Researcher: The target is an arthropod muscle fatty acid-binding protein: MSLIFDKKYKLDTSENFDEYMKALGVGLVKRTLGNSATPVVELTKTDDGKLALSSNSTMKNSLIVFSLDEEFVEETLDGRKVNSIIRQDGNKLVHVQKSDKHSETTIVREFNPDELKMVLTIDNITCTRIYKPVY

The starting design is a 91-residue minibinder: DPNVDRVKQLLNQFLDAAQDIFDHLNALPKDDKGLRNVKRIPLVPRIKREARKYKRLIRAVPGVDPALVQEFVEVIDIIANAVVRYANSLA

Backbone model:
């Protein structure tokens, strides 16, 4: 099983995202914006061999560019600066974010032709977001 | 599109104002209902004024798809209403 590149997935369902964001310390205004967004996510390759993950919605866009297994500083959509590392596990990207301001959080993105499944965990909180292909 | 970028910038300015108002509400002492009532009262009209201001500014930006403008306007209302509900819960 392998990653899927150059395919856009739009958020379809979201469970427990507000509680996940609360545990990160995200305030009401940013959580309300986050809960109302239906981003489109895409994984691409850069010309220099890195990977790029984009998340684009009407209101906010983000792009992270990274090499697998190499730590990088990530500025998240909600404005945190975190130390991130992303590894590949078959058709999954396992994305770990570390900060001195909250518990470690892990984002697992599972790429399939008909679905991108995102499972976000922090402490005992699990958030599941399902994205469907944009045709 | 620089006009869409301006709409996004205006939304961000509203979000900053809304967050500031929420932070003031959230900092009110939870064990003194009298002080909470006095200090929260002006913040509700303030978030409503900010919402009206930024909706007006966004609608005035030329050359933006009306459907897109409506999406931004609706998000401002959703956020303002969430802050109002929070403020009212402190009463």
């Amino acid at each position: 099983m392998s990653l899927i590149f150059d395919k856009k997935y739009k958020l379809d369902t979201s469970e427990n995202f507000d509680e996940y964001m609360k545990a990160l310390g995200v305030g009401l205004v940013k959580r309300t914006l986050g809960n109302s967004a239906t981003p489109v996510v895409e994984l691409t390759k850069t010309d220099d061999g890195k990977l790029a993950l984009s998340s684009n919605s009407t209101m906010k866009n983000s792009l992270i560019v990274f090499s697998l297994d190499e730590e990088f500083v990530e500025e998240t959509l909600d404005g945190r600066k975190v130390n991130s590392i992303i590894r590949q596990d078959g058709n999954k990207l396992v994305h770990v974010q570390k900060s001195d301001k909250h518990s470690e959080t892990t984002i697992v993105r599972e790429f399939n032709p008909d679905e991108l499944k995102m499972v976000l965990t922090i402490d005992n909180i699990t958030c599941t977001r399902i994205y469907k292909p944009v045709y | 599109d620089p006009n869409v970028d301006r709409v996004k910038q205006l939304l961000n300015q509203f979000l900053d104002a809304a967050q500031d108002i929420f932070d003031h509400l959230n900092a009110l002492p939870k064990d003194d209902k009298g002080l909470r009532n006095v200090k929260r009262i002006p913040l509700v009209p303030r978030i409503k004024r900010e919402a009206r201001k930024y909706k007006r500014l966004i609608r005035a930006v030329p050359g933006v798809d009306p459907a897109l403008v409506q999406e931004f306007v609706e998000v401002i209302d959703i956020i303002a209403n969430a802050v109002v509900r929070y403020a009212n819960s402190l009463a």

How does it sit?

Modeller: Binder helices 1 and 3 lie against the target's helical L28, V29, T32 and L33 and its loop residues T58 and M59. Structures and outcomes here are computed, not measured, with each effect drawn from comparing predicted interfaces.

Researcher: Binder V75, in helix 3, touches target M59. Does V75M leave binding unchanged?

Modeller: No, predicted binding rises sharply, making this the baseline. Methionine reaches target L33, S36 and M59, probably bridging helix and loop, though some contacts elsewhere disappear.

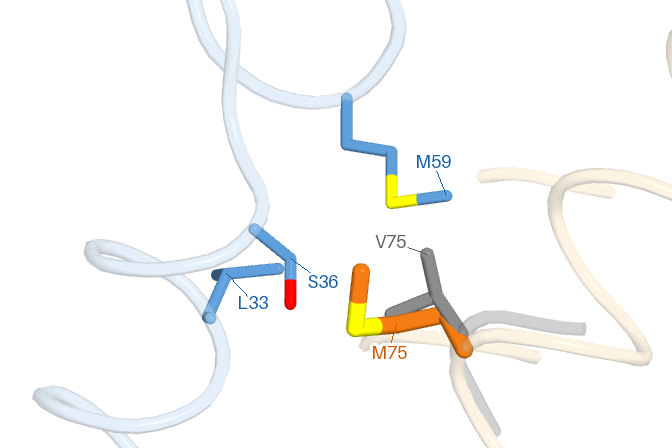
V75M with target L33, S36 and M59; the old side chain is gray, the new orange and target residues blue. These views use one predicted model apiece and draw its polar contacts as dashes; a bond that most other predictions lack is treated as absent in the text.

Researcher: F72, in helix 3, rests against target T58 and M59. F72G: keep or toss?

Modeller: Toss; predicted binding is far worse. No reliable placement emerges, suggesting that the ring anchors the binder on the loop, though glycine may also weaken the helix.

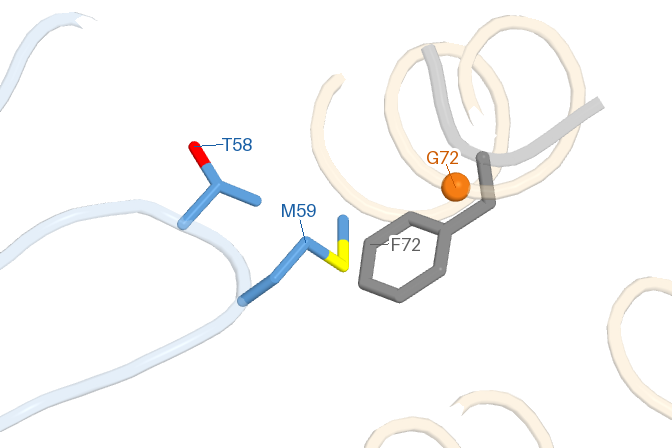
F72G with target T58 and M59.

Researcher: L15, in helix 1, touches target V29. Predict the consequence of pairing L15I with F72V at that loop contact.

Modeller: Probably much weaker engagement. I15 meets target L33, while V72 has no stable partner. Losing the ring is a plausible cause, but neither mutation is isolated.

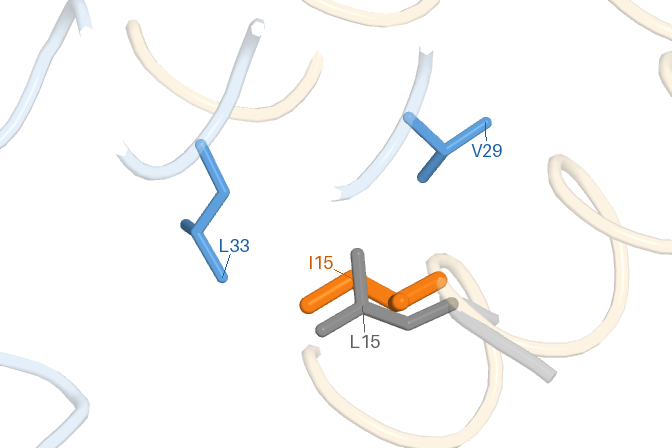
L15I with target V29 and L33.

Researcher: F22, in helix 1, contacts target L28. Where does F22E land relative to the baseline?

Modeller: Above it in predicted binding, so it carries forward. Glutamate contacts target G27, L28 and V29, hydrogen-bonding to the backbone of the latter two. Its carboxylate probably caps exposed amides where the target helix begins.

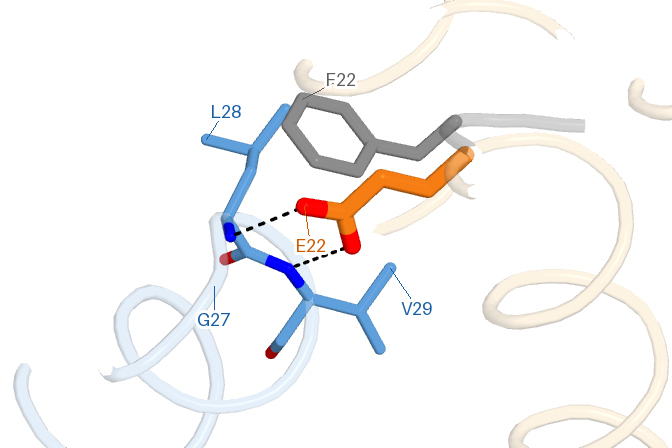
F22E with target G27, L28 and V29.

Researcher: M75 spans target L33, S36 and M59. Does the M75T candidate retain less affinity?

Modeller: No, predicted affinity is about the same, and M75 stays. Threonine keeps only M59, but binder E71 and I79 pick up target T58 and L33, perhaps compensating.

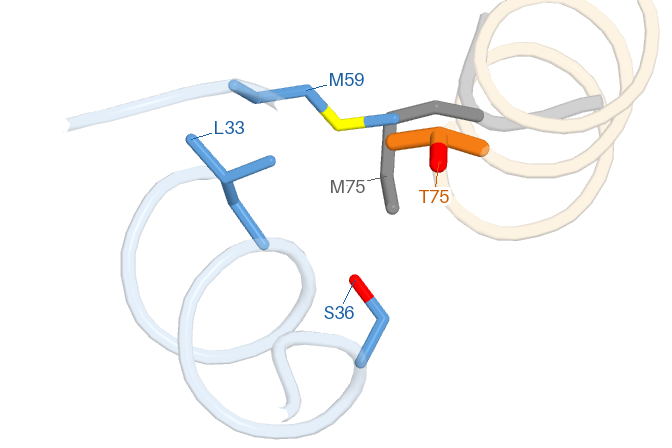
M75T with target L33, S36 and M59.

Researcher: A18, in helix 1, touches target V29, and E22 bonds to the nearby backbone. Do A18L and E22H together leave binding unchanged?

Modeller: No, predicted binding falls. L18 only grazes target V29, and H22 touches L28 without those hydrogen bonds. Either the lost cap or leucine's bulk could be responsible.

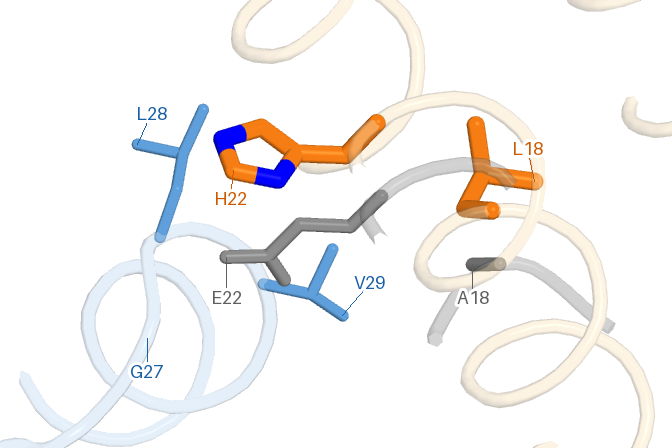
E22H and A18L with target G27, L28 and V29.

Researcher: Q13, in helix 1, has no lasting target contact. Q13E: keep or toss?

Modeller: Either; predicted binding is essentially unaffected, so Q13 stays. Glutamate finds no partner either, which probably explains it.

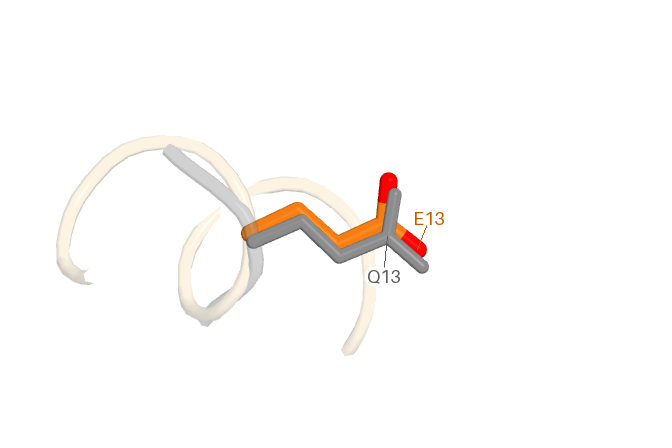
Q13E, with no target residue close enough to draw.

Researcher: L15 now only brushes target V29 and L33. What should L15W do to engagement?

Modeller: Probably weaken it. Tryptophan does reach target L33 and M59, so the contacts don't explain the loss; its bulk may fit awkwardly.

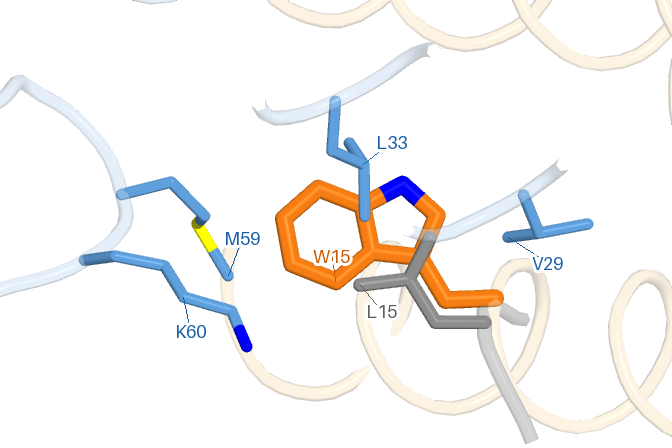
L15W with target V29, L33, M59 and K60.

Researcher: L11, in helix 1, touches target M59; V83, in helix 3, skims target L28 and V29. Where does L11I with V83M land?

Modeller: On par in the predictions, so neither is adopted. I11 keeps target M59 and M83 settles against V29, apparently adding little overall.

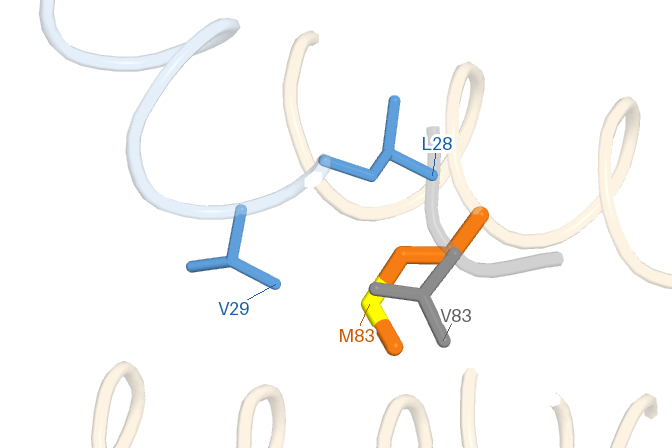
V83M with target L28 and V29.

Researcher: A18 sits against target V29. Does the A18W candidate retain less affinity?

Modeller: Yes, far less is predicted. Tryptophan still touches V29, but binder E22 loses its contact and hydrogen bond there. The large ring probably pushes the cap out of position.

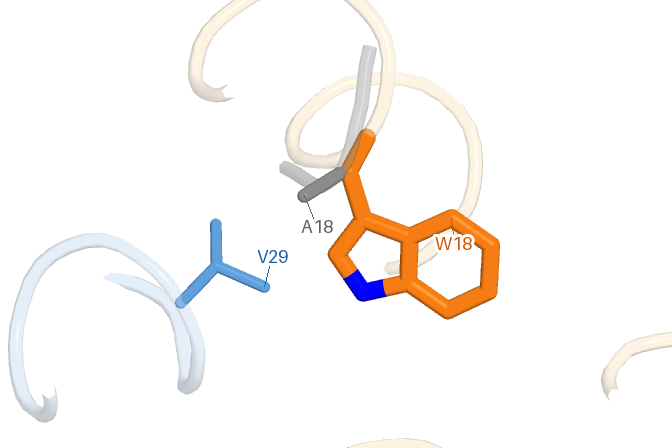
A18W with target V29, the old binder laid onto the new pose.

Researcher: L11 contacts target M59, and E71, in helix 3, hydrogen-bonds to target T58. Does L11A with E71D leave binding unchanged?

Modeller: Yes, roughly, as modelled, and the baseline stands. A11 still meets M59, while the shorter D71 loses T58, suggesting that this hydrogen bond is dispensable.

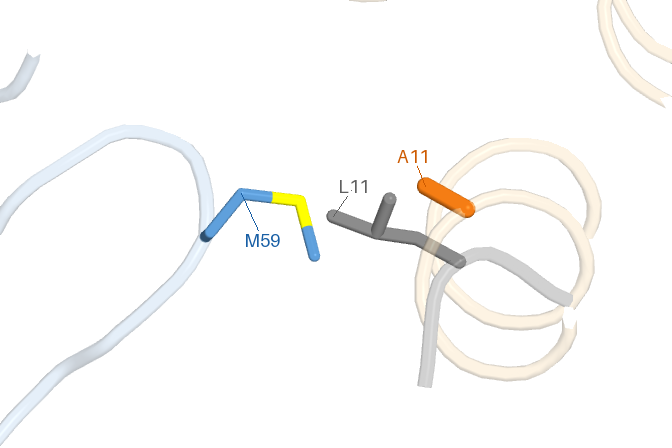
L11A with target M59.

Researcher: L11 meets target M59, and L15 lightly touches target V29 and L33. L11F with L15F: keep or toss?

Modeller: Keep; predicted binding improves, and both join the baseline. F11 holds M59, F15 covers target V29, K30 and L33, and binder Q19 gains V29 and K30. The two rings probably fill this largely hydrophobic surface better together.

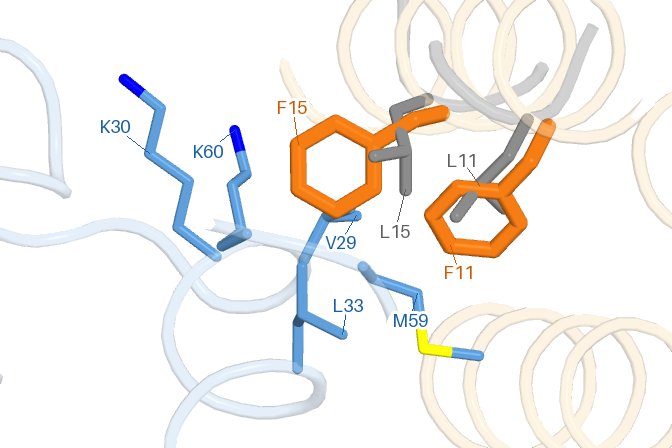
L15F and L11F with target V29, K30, L33, M59 and K60.

Researcher: Binder K39, in helix 2, makes no consistent target contact. Predict the consequence of K39L.

Modeller: Probably no change in engagement, so K39 remains. Leucine likewise stays out of the interface, the likely reason.

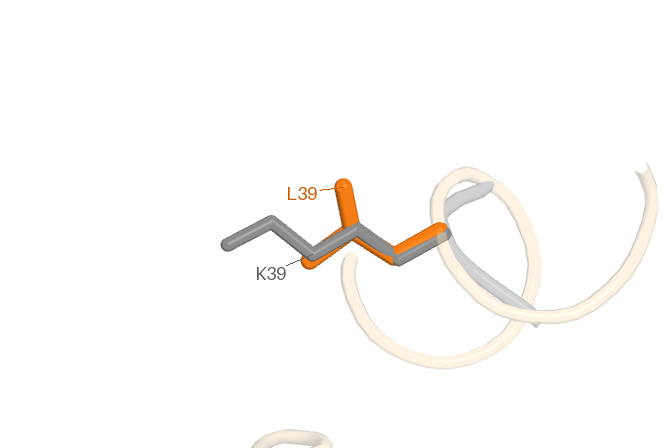
K39L, with no target residue close enough to draw.

Researcher: F72 lies against target T58 and M59. Where does F72Y land?

Modeller: Level with the baseline in predicted binding, and F72 stays. Tyrosine keeps both contacts, suggesting that the ring matters and the hydroxyl is merely tolerated.

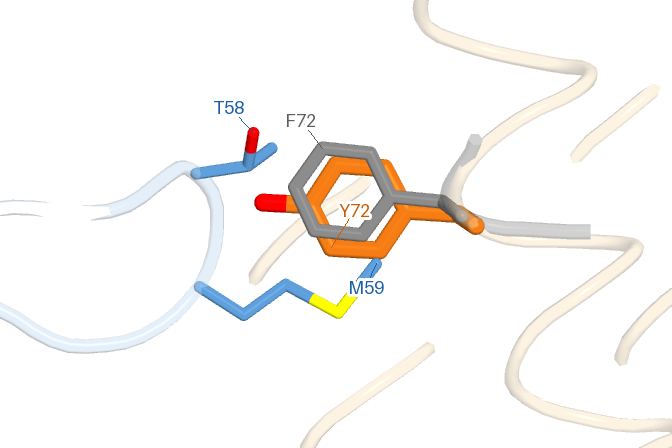
F72Y with target T58 and M59.

Researcher: A18 touches target V29, and its neighbour Q19 touches target V29 and K30. Does A18N with Q19W retain less affinity?

Modeller: Yes, predicted affinity drops. N18 hardly reaches V29, W19 keeps only K30, and binder E22 loses target G27 and V29, including one hydrogen bond. Added bulk at either position may disturb the cap.

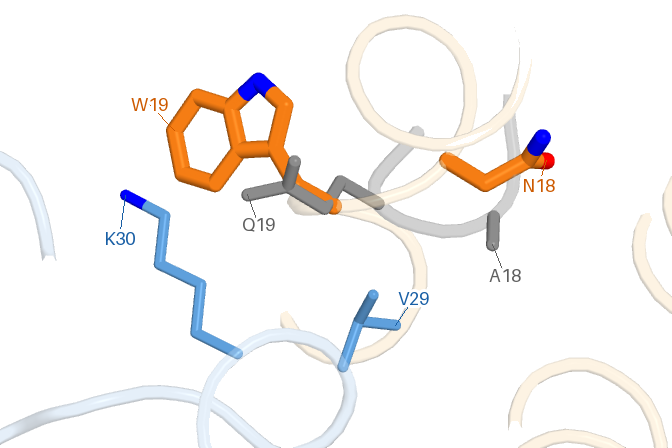
Q19W and A18N with target V29 and K30.

Researcher: F11 rests on target M59. Does reverting it with F11L leave binding unchanged?

Modeller: No, modelled binding goes down. Leucine keeps M59, but binder F15 loses target V29 and K30, and Q19 loses V29. F11 seems to help seat the rest of helix 1.

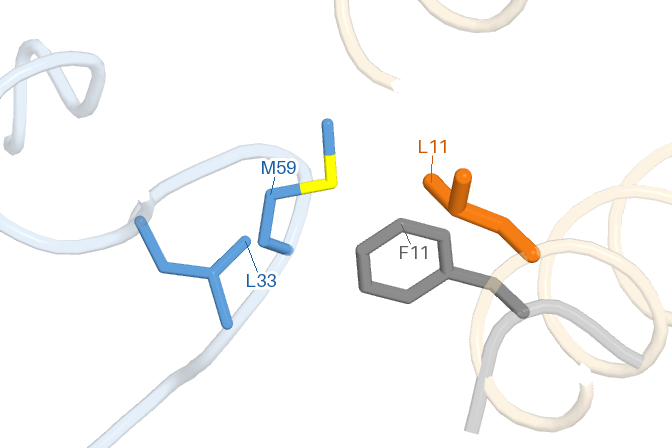
F11L with target L33 and M59.

Researcher: M75 contacts target L33, S36 and M59. The reversion M75V: keep or toss?

Modeller: Either; predicted binding is about the same, and M75 remains. Valine touches only M59. Methionine's large early advantage has faded, perhaps because helix 1 now holds the target better.

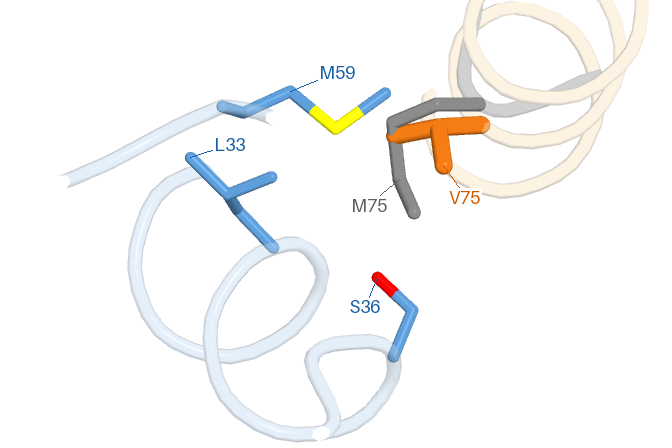
M75V with target L33, S36 and M59.

Researcher: In helix 3, I78 grazes target T32 and S36, and A82 grazes target L28 and T32. What follows from I78T with A82H?

Modeller: Probably unchanged engagement, so neither carries forward. H82 contacts L28 and hydrogen-bonds to T32, while T78 skims T32 and binder M75 loses S36. The gains and losses may cancel.

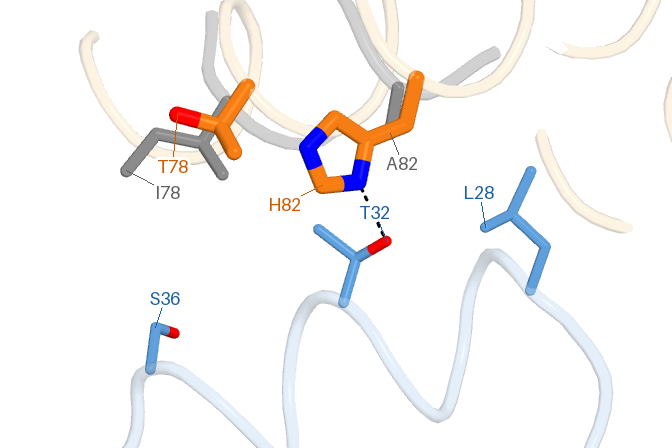
A82H and I78T with target L28, T32 and S36.

Researcher: F11 sits on target M59. Does the F11I candidate retain less affinity?

Modeller: Yes, less is expected. Isoleucine keeps M59, but binder F15 and Q19 lose the same contacts as with leucine, again suggesting that the ring supports its neighbours.

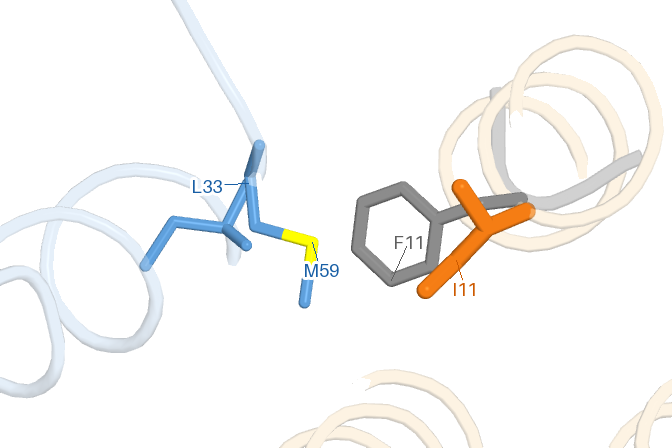
F11I with target L33 and M59.

Researcher: Which candidate is best overall?

Modeller: The one carrying L11F, L15F, F22E and V75M, predicted to bind far better than the start: DPNVDRVKQLFNQFFDAAQDIEDHLNALPKDDKGLRNVKRIPLVPRIKREARKYKRLIRAVPGVDPALVQEFVEMIDIIANAVVRYANSLA

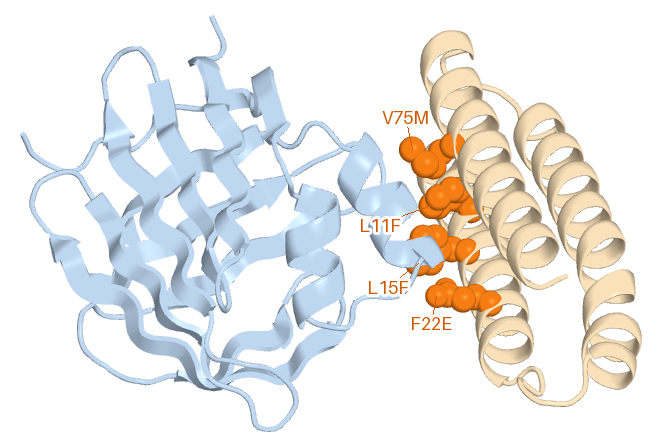
The final complex, with the target pale blue, the binder pale orange and side chains that differ from the start as orange spheres.

Researcher: What does this target want from a binder?

Modeller: The predictions favor glutamate at binder position 22, hydrogen-bonded to the backbone of target L28 and V29, with a small alanine at 18 leaving it room. They favor an aromatic ring at 72, phenylalanine or tyrosine, against target T58 and M59. Phenylalanines at 11 and 15 together cover target M59, V29, K30 and L33; smaller residues at 11 are tolerated alongside L15, but leucine or isoleucine falls short alongside F15.

Methionine at 75 bridges the target's helix and loop, though its predicted benefit fades once E22 is present. The mutations at 13 and 39, away from the interface, offer no clear gain, and added contacts alone guarantee none. The predictions argue against bulk at 18, tryptophan at 15 (at least alongside L11), and giving up either the glutamate at 22 or the ring at 72.